Edits to a nanobody against the Bacteroides CRISPR-associated endonuclease Cas2

The target is Cas2 from Bacteroides, possibly a single domain of it: MYILITYDVDTTSKEGVRRLRCVAKACMDYGQRVQNSVFECKVTEAQYCLLKERIKSLIDMSLDSIRFYVLSKNENNRVEVVGVETAYKINDALII

The starting nanobody, numbered sequentially rather than by an antibody scheme, is: QVQLQESGGGLVQPGGSLTLSCAASGYEGQVISMGWFRQAPGKENEGVAAILVVIGAPTYADSVKGRFTISRDNAKDTVYLRMNSLKPEDTAIYYCASRELDFGGGGEWQYWGQGTQVTVSS

All structures and binding effects here are model predictions, and experiments might show otherwise.

Round 1 combines S33E, L101G, G104D and G107R. In CDR3, L101 packs against target Y2, L71 and S72, while G104 and G107 graze target K42 and Q32; S33 has no steady contact. According to the prediction, the edits make the binder far worse at holding the target. No reliable pose emerges. Losing the leucine's hydrophobic packing is a plausible cause, although the new charges could also contribute.

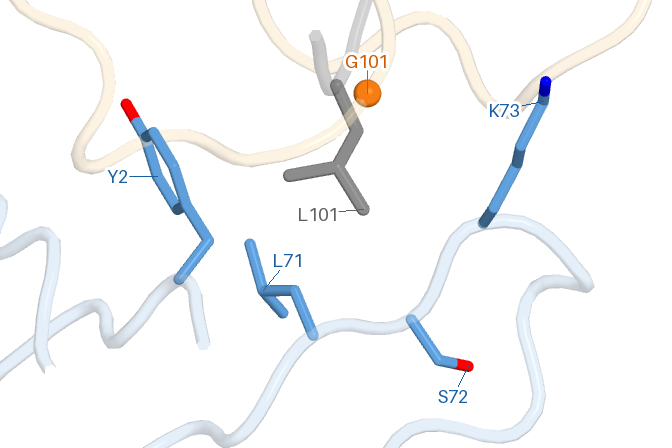
L101G overlaid on the earlier pose near target Y2, L71, S72 and K73, with the old side chain gray, the new one orange and the target blue. Throughout, dashed lines are the polar contacts of just the one model drawn; the text counts only contacts that most of the models share.

Round 2 makes E28I, I32K, L101I and G105E. Binder I32 shares target Y2 with L101, and E28 and G105 only brush target K73 and K42. In silico, this looks like a large downgrade. The binder cannot be placed with confidence, perhaps because a charge and a differently branched side chain disturb the packing around Y2.

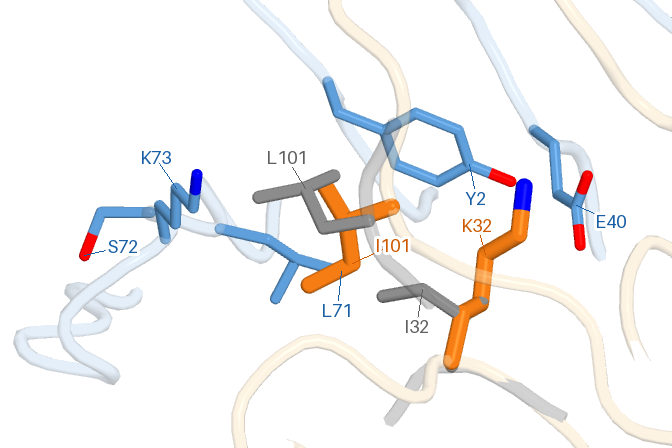
L101I and I32K overlaid on the earlier pose near target Y2, E40, L71, S72 and K73.

Round 3 tests G105V alone, at the CDR3 glycine that skims target K42. The edit does not appreciably move predicted binding. V105 packs against target E40 and K42, and binder I55 reaches target V38, but these added contacts bring no evident benefit. The starting design remains the running best.

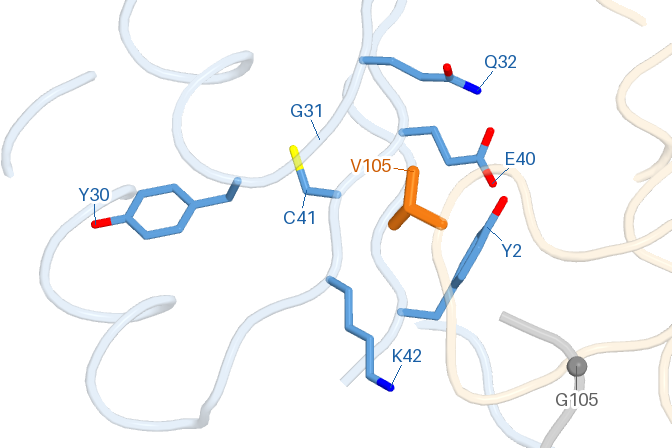
G105V near target Q32, E40 and K42, with the old binder overlaid on the new pose.

Round 4 joins G105V with A57V and G107F. A57 in CDR2 lightly touches target Q35, as G107 does target Q32. Computationally, this binder compares favorably with the running best, and all three edits are carried forward. The pose shifts: F107 lies across target Y2, G31, Q32, E40, C41 and K42, V57 packs on Q35, and V105 has no steady contact. Binder L52 gains target L4, T59 gains V34, and D102 forms a salt bridge with K42, while binder Q30 loses its backbone hydrogen bond to K73 and I55 leaves L4. An aromatic ring covering surface that glycine left open is the likeliest explanation, though it is not isolated.

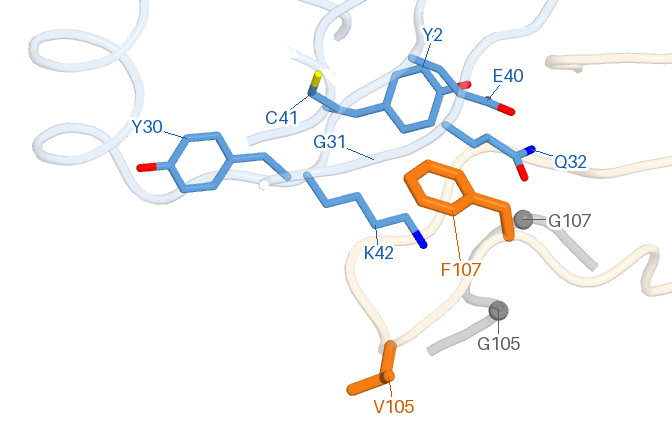
G107F and G105V near target Y2, G31, Q32, E40, C41 and K42.

Round 5 introduces G29N, I55V and R99V. G29 grazes target K73, I55 rests on target Y69, and R99 forms a salt bridge with target E40. The prediction makes this binder far worse at holding the target. It has no dependable pose, which may reflect the missing charge pair, the shorter side chain at 55, or both.

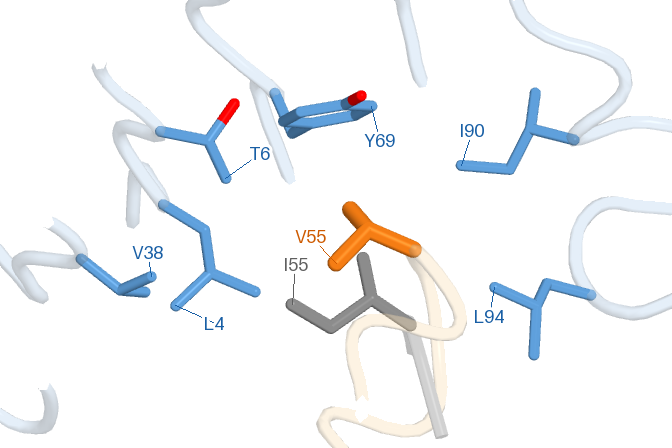
I55V near target L4, T6, V38 and Y69.

Round 6 takes G29N with L52F, V54A and F103E. In CDR2, L52 packs on target L4 and V34, and V54 on target L71; in CDR3, F103 lies against target M1, Y2 and K73. Checked in silico, the set looks like an upgrade, and it becomes the running best. F52 and A54 keep their predecessors' partners, N29 packs on K73, and E103 forms a salt bridge with that lysine. Binder Q30 gains L71 and I55 regains L4, while T59 leaves V34, L101 leaves L71, and D102 loses a backbone hydrogen bond to K42. Fuller hydrophobic packing at 52 and a complementary charge at 103 may both help, but their shares are unknown.

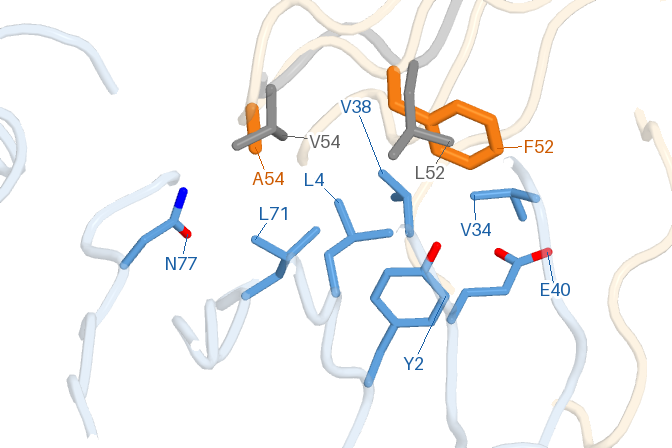
L52F and V54A near target L4, V34, V38 and L71.

Round 7 makes A54V, P58T and G104E. A54 touches target L71, while P58 and G104 make backbone hydrogen bonds with target Q35 and K42. The combination leaves predicted binding about where it was and is not kept. V54 and T58 preserve the old contacts, but E104 has no steady partner. Among smaller rearrangements, binder D102 trades its salt bridge with K42 for a backbone hydrogen bond. Position 58 probably tolerates the change because it binds through its main chain.

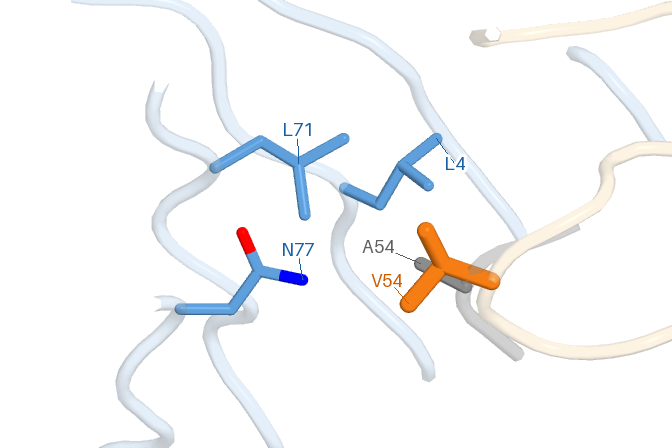
A54V near target L4, L71 and N77.

Round 8 combines A54R, R99D, E103L and G106A. A54 sits on target L71, R99 and E103 pair with target E40 and K73, and G106 makes a backbone hydrogen bond with target K42. Computationally, the variant binds much less favorably than the running best. No trustworthy pose is found. Both charge pairs are removed, and an aspartate at 99 would be expected to repel E40.

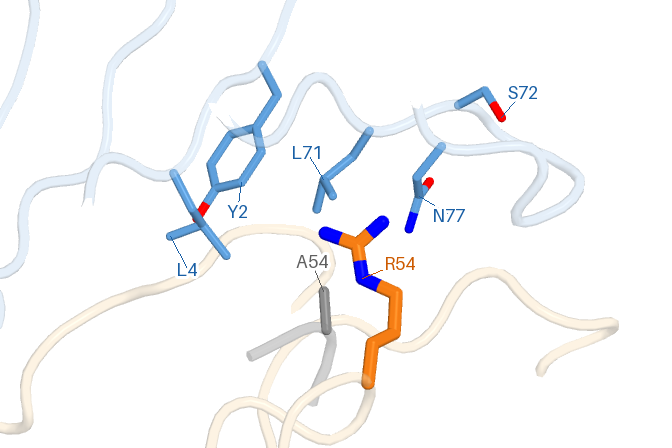
A54R overlaid on the earlier pose near target Y2, L4, L71, S72 and N77.

Round 9 makes Q30H, A54W, I55E and E103D. Binder Q30, in CDR1, packs on target L71 and E75 and hydrogen bonds to N77 and the backbones of S72 and K73. A54 touches target L71, I55 packs on L4 and Y69, and E103 pairs with K73. According to the prediction, the binder holds the target far less well. Its placement is uncertain; a carboxylate on the hydrophobic L4 and Y69 patch is one of several plausible causes.

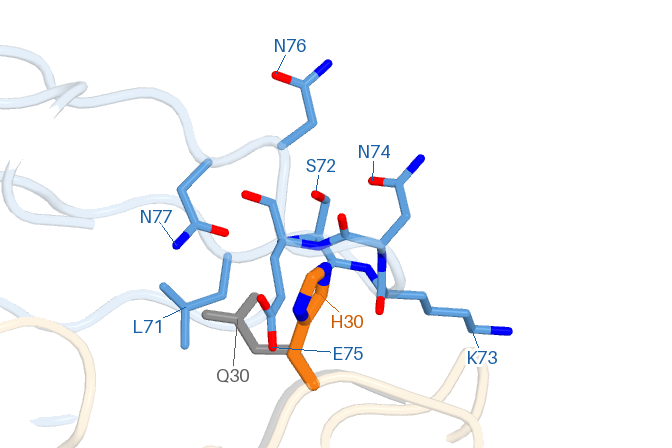
Q30H overlaid on the earlier pose near target L71, S72, K73, E75 and N77.

Round 10 tests I55L alone, changing the branching of the side chain on target L4 and Y69. In silico, it looks like a large downgrade. L55 keeps both partners and adds target T6, while binder Q30 loses its packing on target E75. These contacts do not explain so large an effect, though the site may be sensitive to isoleucine's exact shape.

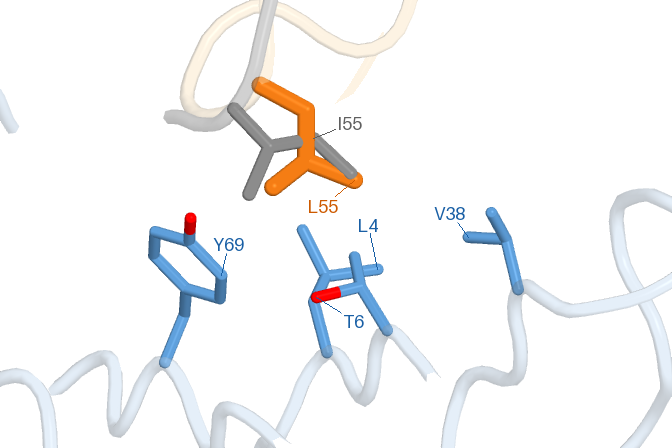
I55L near target L4, T6, V38 and Y69.

Round 11 combines Q30N, I55L, T59L and R99T. Q30 grips the target loop from L71 to N77, I55 sits on target L4 and Y69, T59 packs on Q35, and R99 pairs with E40. Together the edits severely impair predicted binding. No convincing pose results. Since I55L is costly alone, little can be inferred about the others.

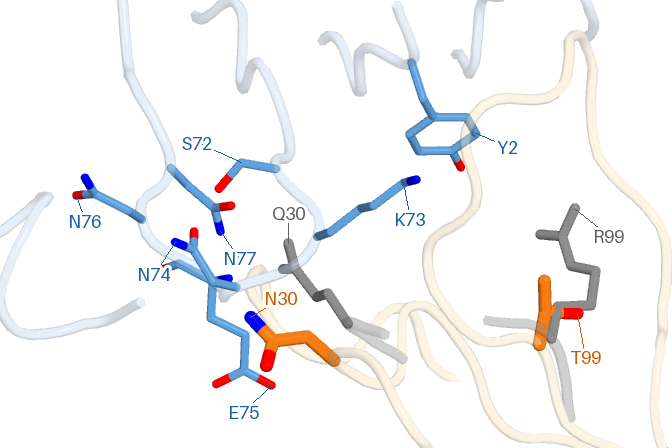
Q30N and R99T overlaid on the earlier pose near target Y2, S72, K73, E75 and N77.

Round 12 tests Q30S, shortening the glutamine that spans target L71, S72, K73, E75 and N77. Computationally, this binder compares very unfavorably with the running best. S30 retains only the hydrogen bond to the S72 backbone. Serine is polar but apparently too short to reach N77 or pack along the loop.

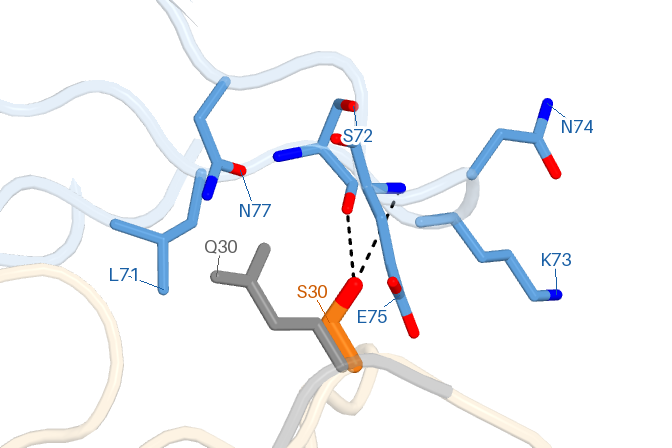
Q30S near target L71, S72, K73, E75 and N77.

Round 13 makes Q30N, T59I and R99H, at the binder residues touching the target's S72 loop, Q35 and E40, respectively. The prediction leaves the binder far worse at holding the target. The pose is unresolved. Asparagine has less reach than glutamine, and histidine is shorter than arginine and mostly uncharged, so either could be responsible.

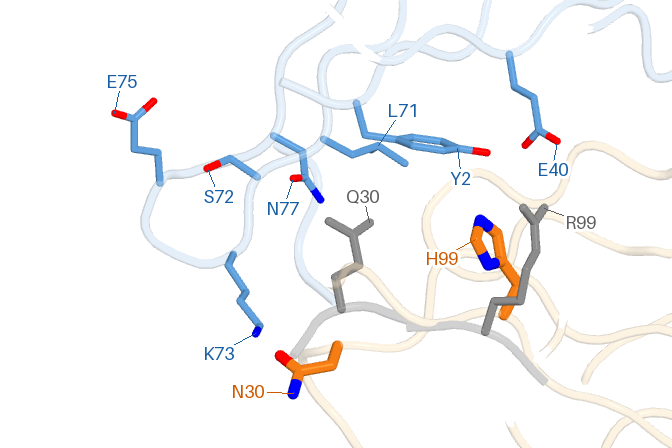
Q30N and R99H near target E40, L71, S72, K73, E75 and N77.

Round 14 combines N29G, A54V, G104D and F107Y. N29 packs on target K73, A54 on L71, G104 hydrogen bonds to K42, and F107 covers the patch around target Y2, Q32 and E40. Checked in silico, this looks like a major downgrade. Y107 packs only on Q32 and E40, V54 keeps L71, and G29 and D104 barely reach the target. Binder D102 and G106 lose their bonds to K42, although V105 gains one and L101 regains L71. The added hydroxyl may keep the ring from seating as before.

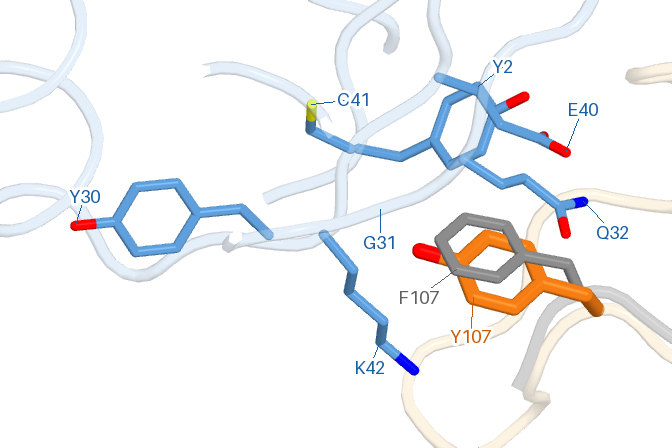
F107Y near target Y2, G31, Q32, E40, C41 and K42.

Round 15 takes G104D and F107Y, from the same contacts, with V57A; V57 now only grazes target Q35 and V38. This set impairs predicted binding, though less severely. A57 skims Q35. Y107 hydrogen bonds to the backbones of target Y30 and K42 and packs on Q32, E40 and K42, but again misses Y2, and the D102 and G106 bonds are again lost. Since an acid at 104 is tolerated in round 7, suspicion falls on the tyrosine, but G104D is not excluded.

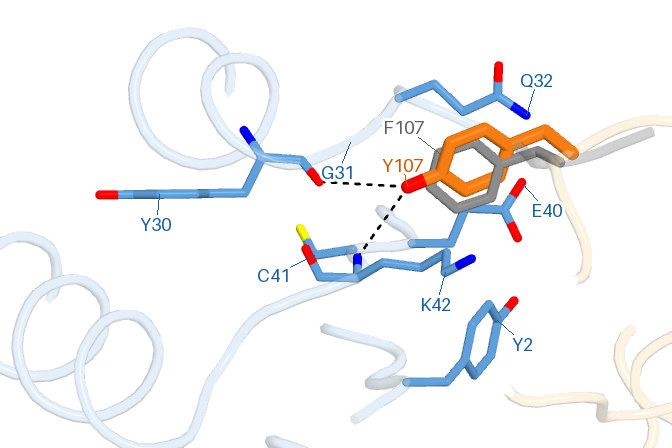
F107Y near target Y2, Y30, Q32, E40 and K42.

Round 16 tests L101G alone, removing a side chain that now packs on target Y2, S72 and K73. Computationally, the variant binds far less favorably than the running best. No credible pose remains. Lost packing and a floppier CDR3 are both likely contributors, and this edit could suffice to explain round 1.

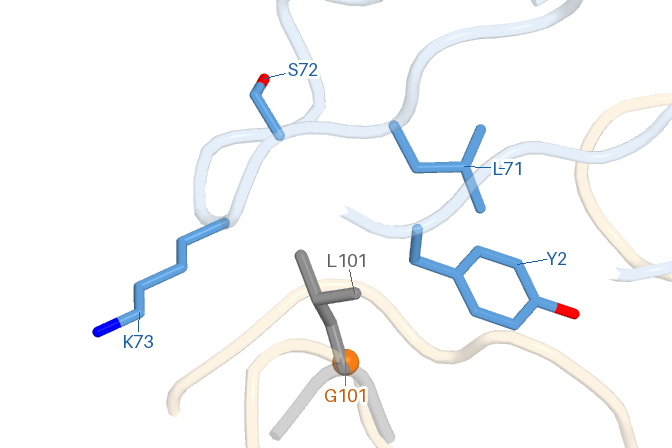
L101G overlaid on the earlier pose near target Y2, L71, S72 and K73.

Round 17 makes Q30L, L101Q, E103D and G104N. Q30 and L101 both contact the target's S72 loop, E103 pairs with target K73, and G104 bonds to K42. According to the prediction, the binder becomes far worse at holding the target. It cannot be placed reliably. Leucine cannot make glutamine's side-chain hydrogen bonds, and glutamine is probably a poor substitute for leucine against target Y2.

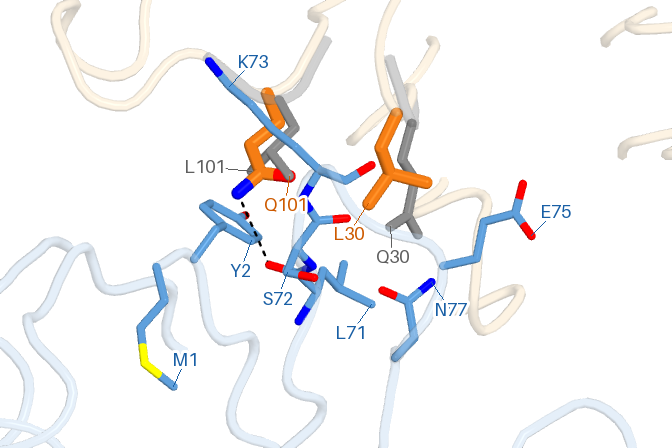
Q30L and L101Q near target Y2, L71, S72, K73, E75 and N77.

Round 18 combines N29R, P58G, T59Y and F107P. N29 touches target K73, P58 and T59 meet Q35, and F107 spreads over the Q32 and E40 patch. In silico, this looks like a steep downgrade. No firm pose is obtained. Proline would remove the aromatic surface and constrain CDR3, while R29 would bring a positive charge beside K73.

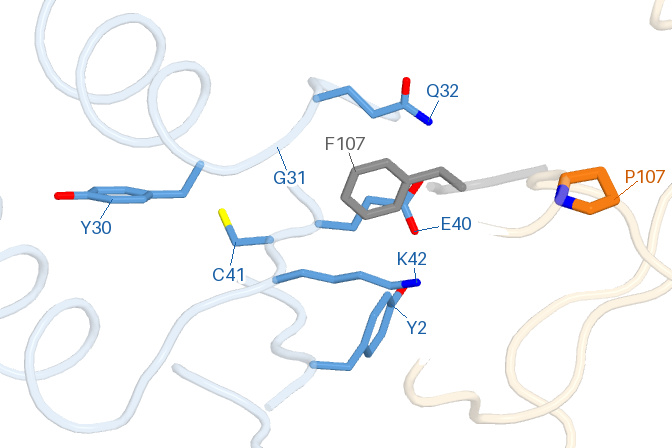
F107P overlaid on the earlier pose near target Y2, G31, Q32, E40, C41 and K42.

Round 19 tests P58R, at the CDR2 proline whose backbone hydrogen bonds to target Q35. The edit improves predicted binding and is kept. R58 preserves that bond, and neighboring T59 regains packing on target V34. The arginine side chain makes no evident contact, so the gain is not well explained; freeing the backbone from proline may let CDR2 settle.

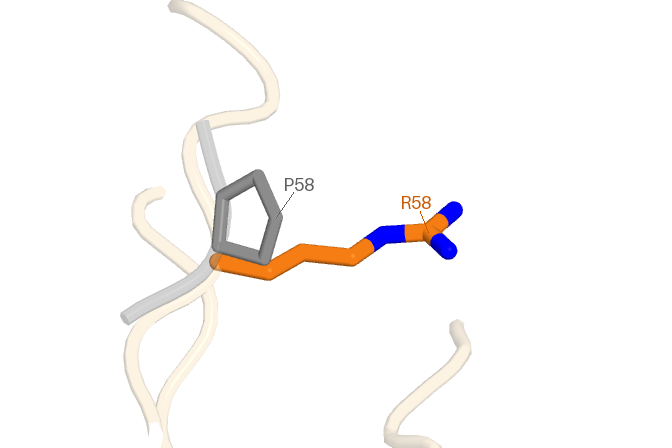
P58R, with no target residue close enough to be drawn.

The best design overall carries G29N, L52F, V54A, A57V, P58R, F103E, G105V and G107F. It is predicted to bind far better than the start, with a confidently modelled interface: QVQLQESGGGLVQPGGSLTLSCAASGYENQVISMGWFRQAPGKENEGVAAIFVAIGVRTYADSVKGRFTISRDNAKDTVYLRMNSLKPEDTAIYYCASRELDEGVGFEWQYWGQGTQVTVSS

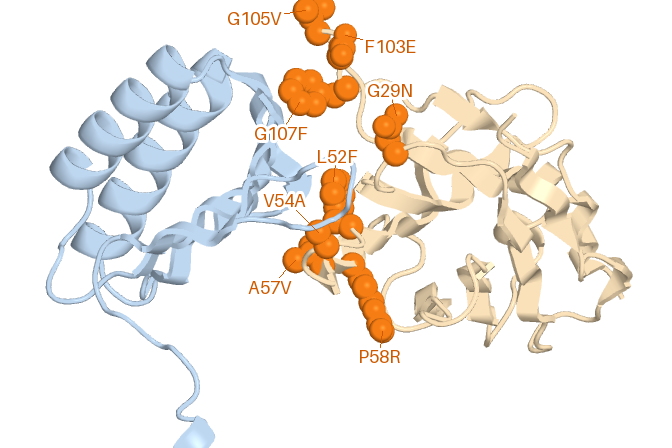
The final complex, with the target pale blue, the binder pale orange and side chains that differ from the start as orange spheres.

The predictions favor a binder that covers the target's strands with closely fitted hydrophobic side chains and holds the neighboring loop with polar ones. Single edits give the firmest support to glutamine at 30 for the target loop from L71 to N77, isoleucine at 55 for target L4 and Y69, and leucine at 101 for target Y2. Arginine is preferred to proline at 58, which binds target Q35 through its backbone.

Combined edits suggest phenylalanine at 107 for the patch around target Y2, Q32 and E40, a large hydrophobic residue at 52 for L4 and V34, and a small one at 54 for L71. They also favor keeping I32 on target Y2, R99 opposite E40 and D102 opposite K42. E103 arrives with a predicted gain, but its salt bridge is not among the final contacts. The predictions argue against shortening the side chains at 30 or 101 and, less directly, against placing charges on the hydrophobic patches. They also caution against assuming that conservative substitutions such as I55L or F107Y are safe, or that an added contact means tighter predicted binding.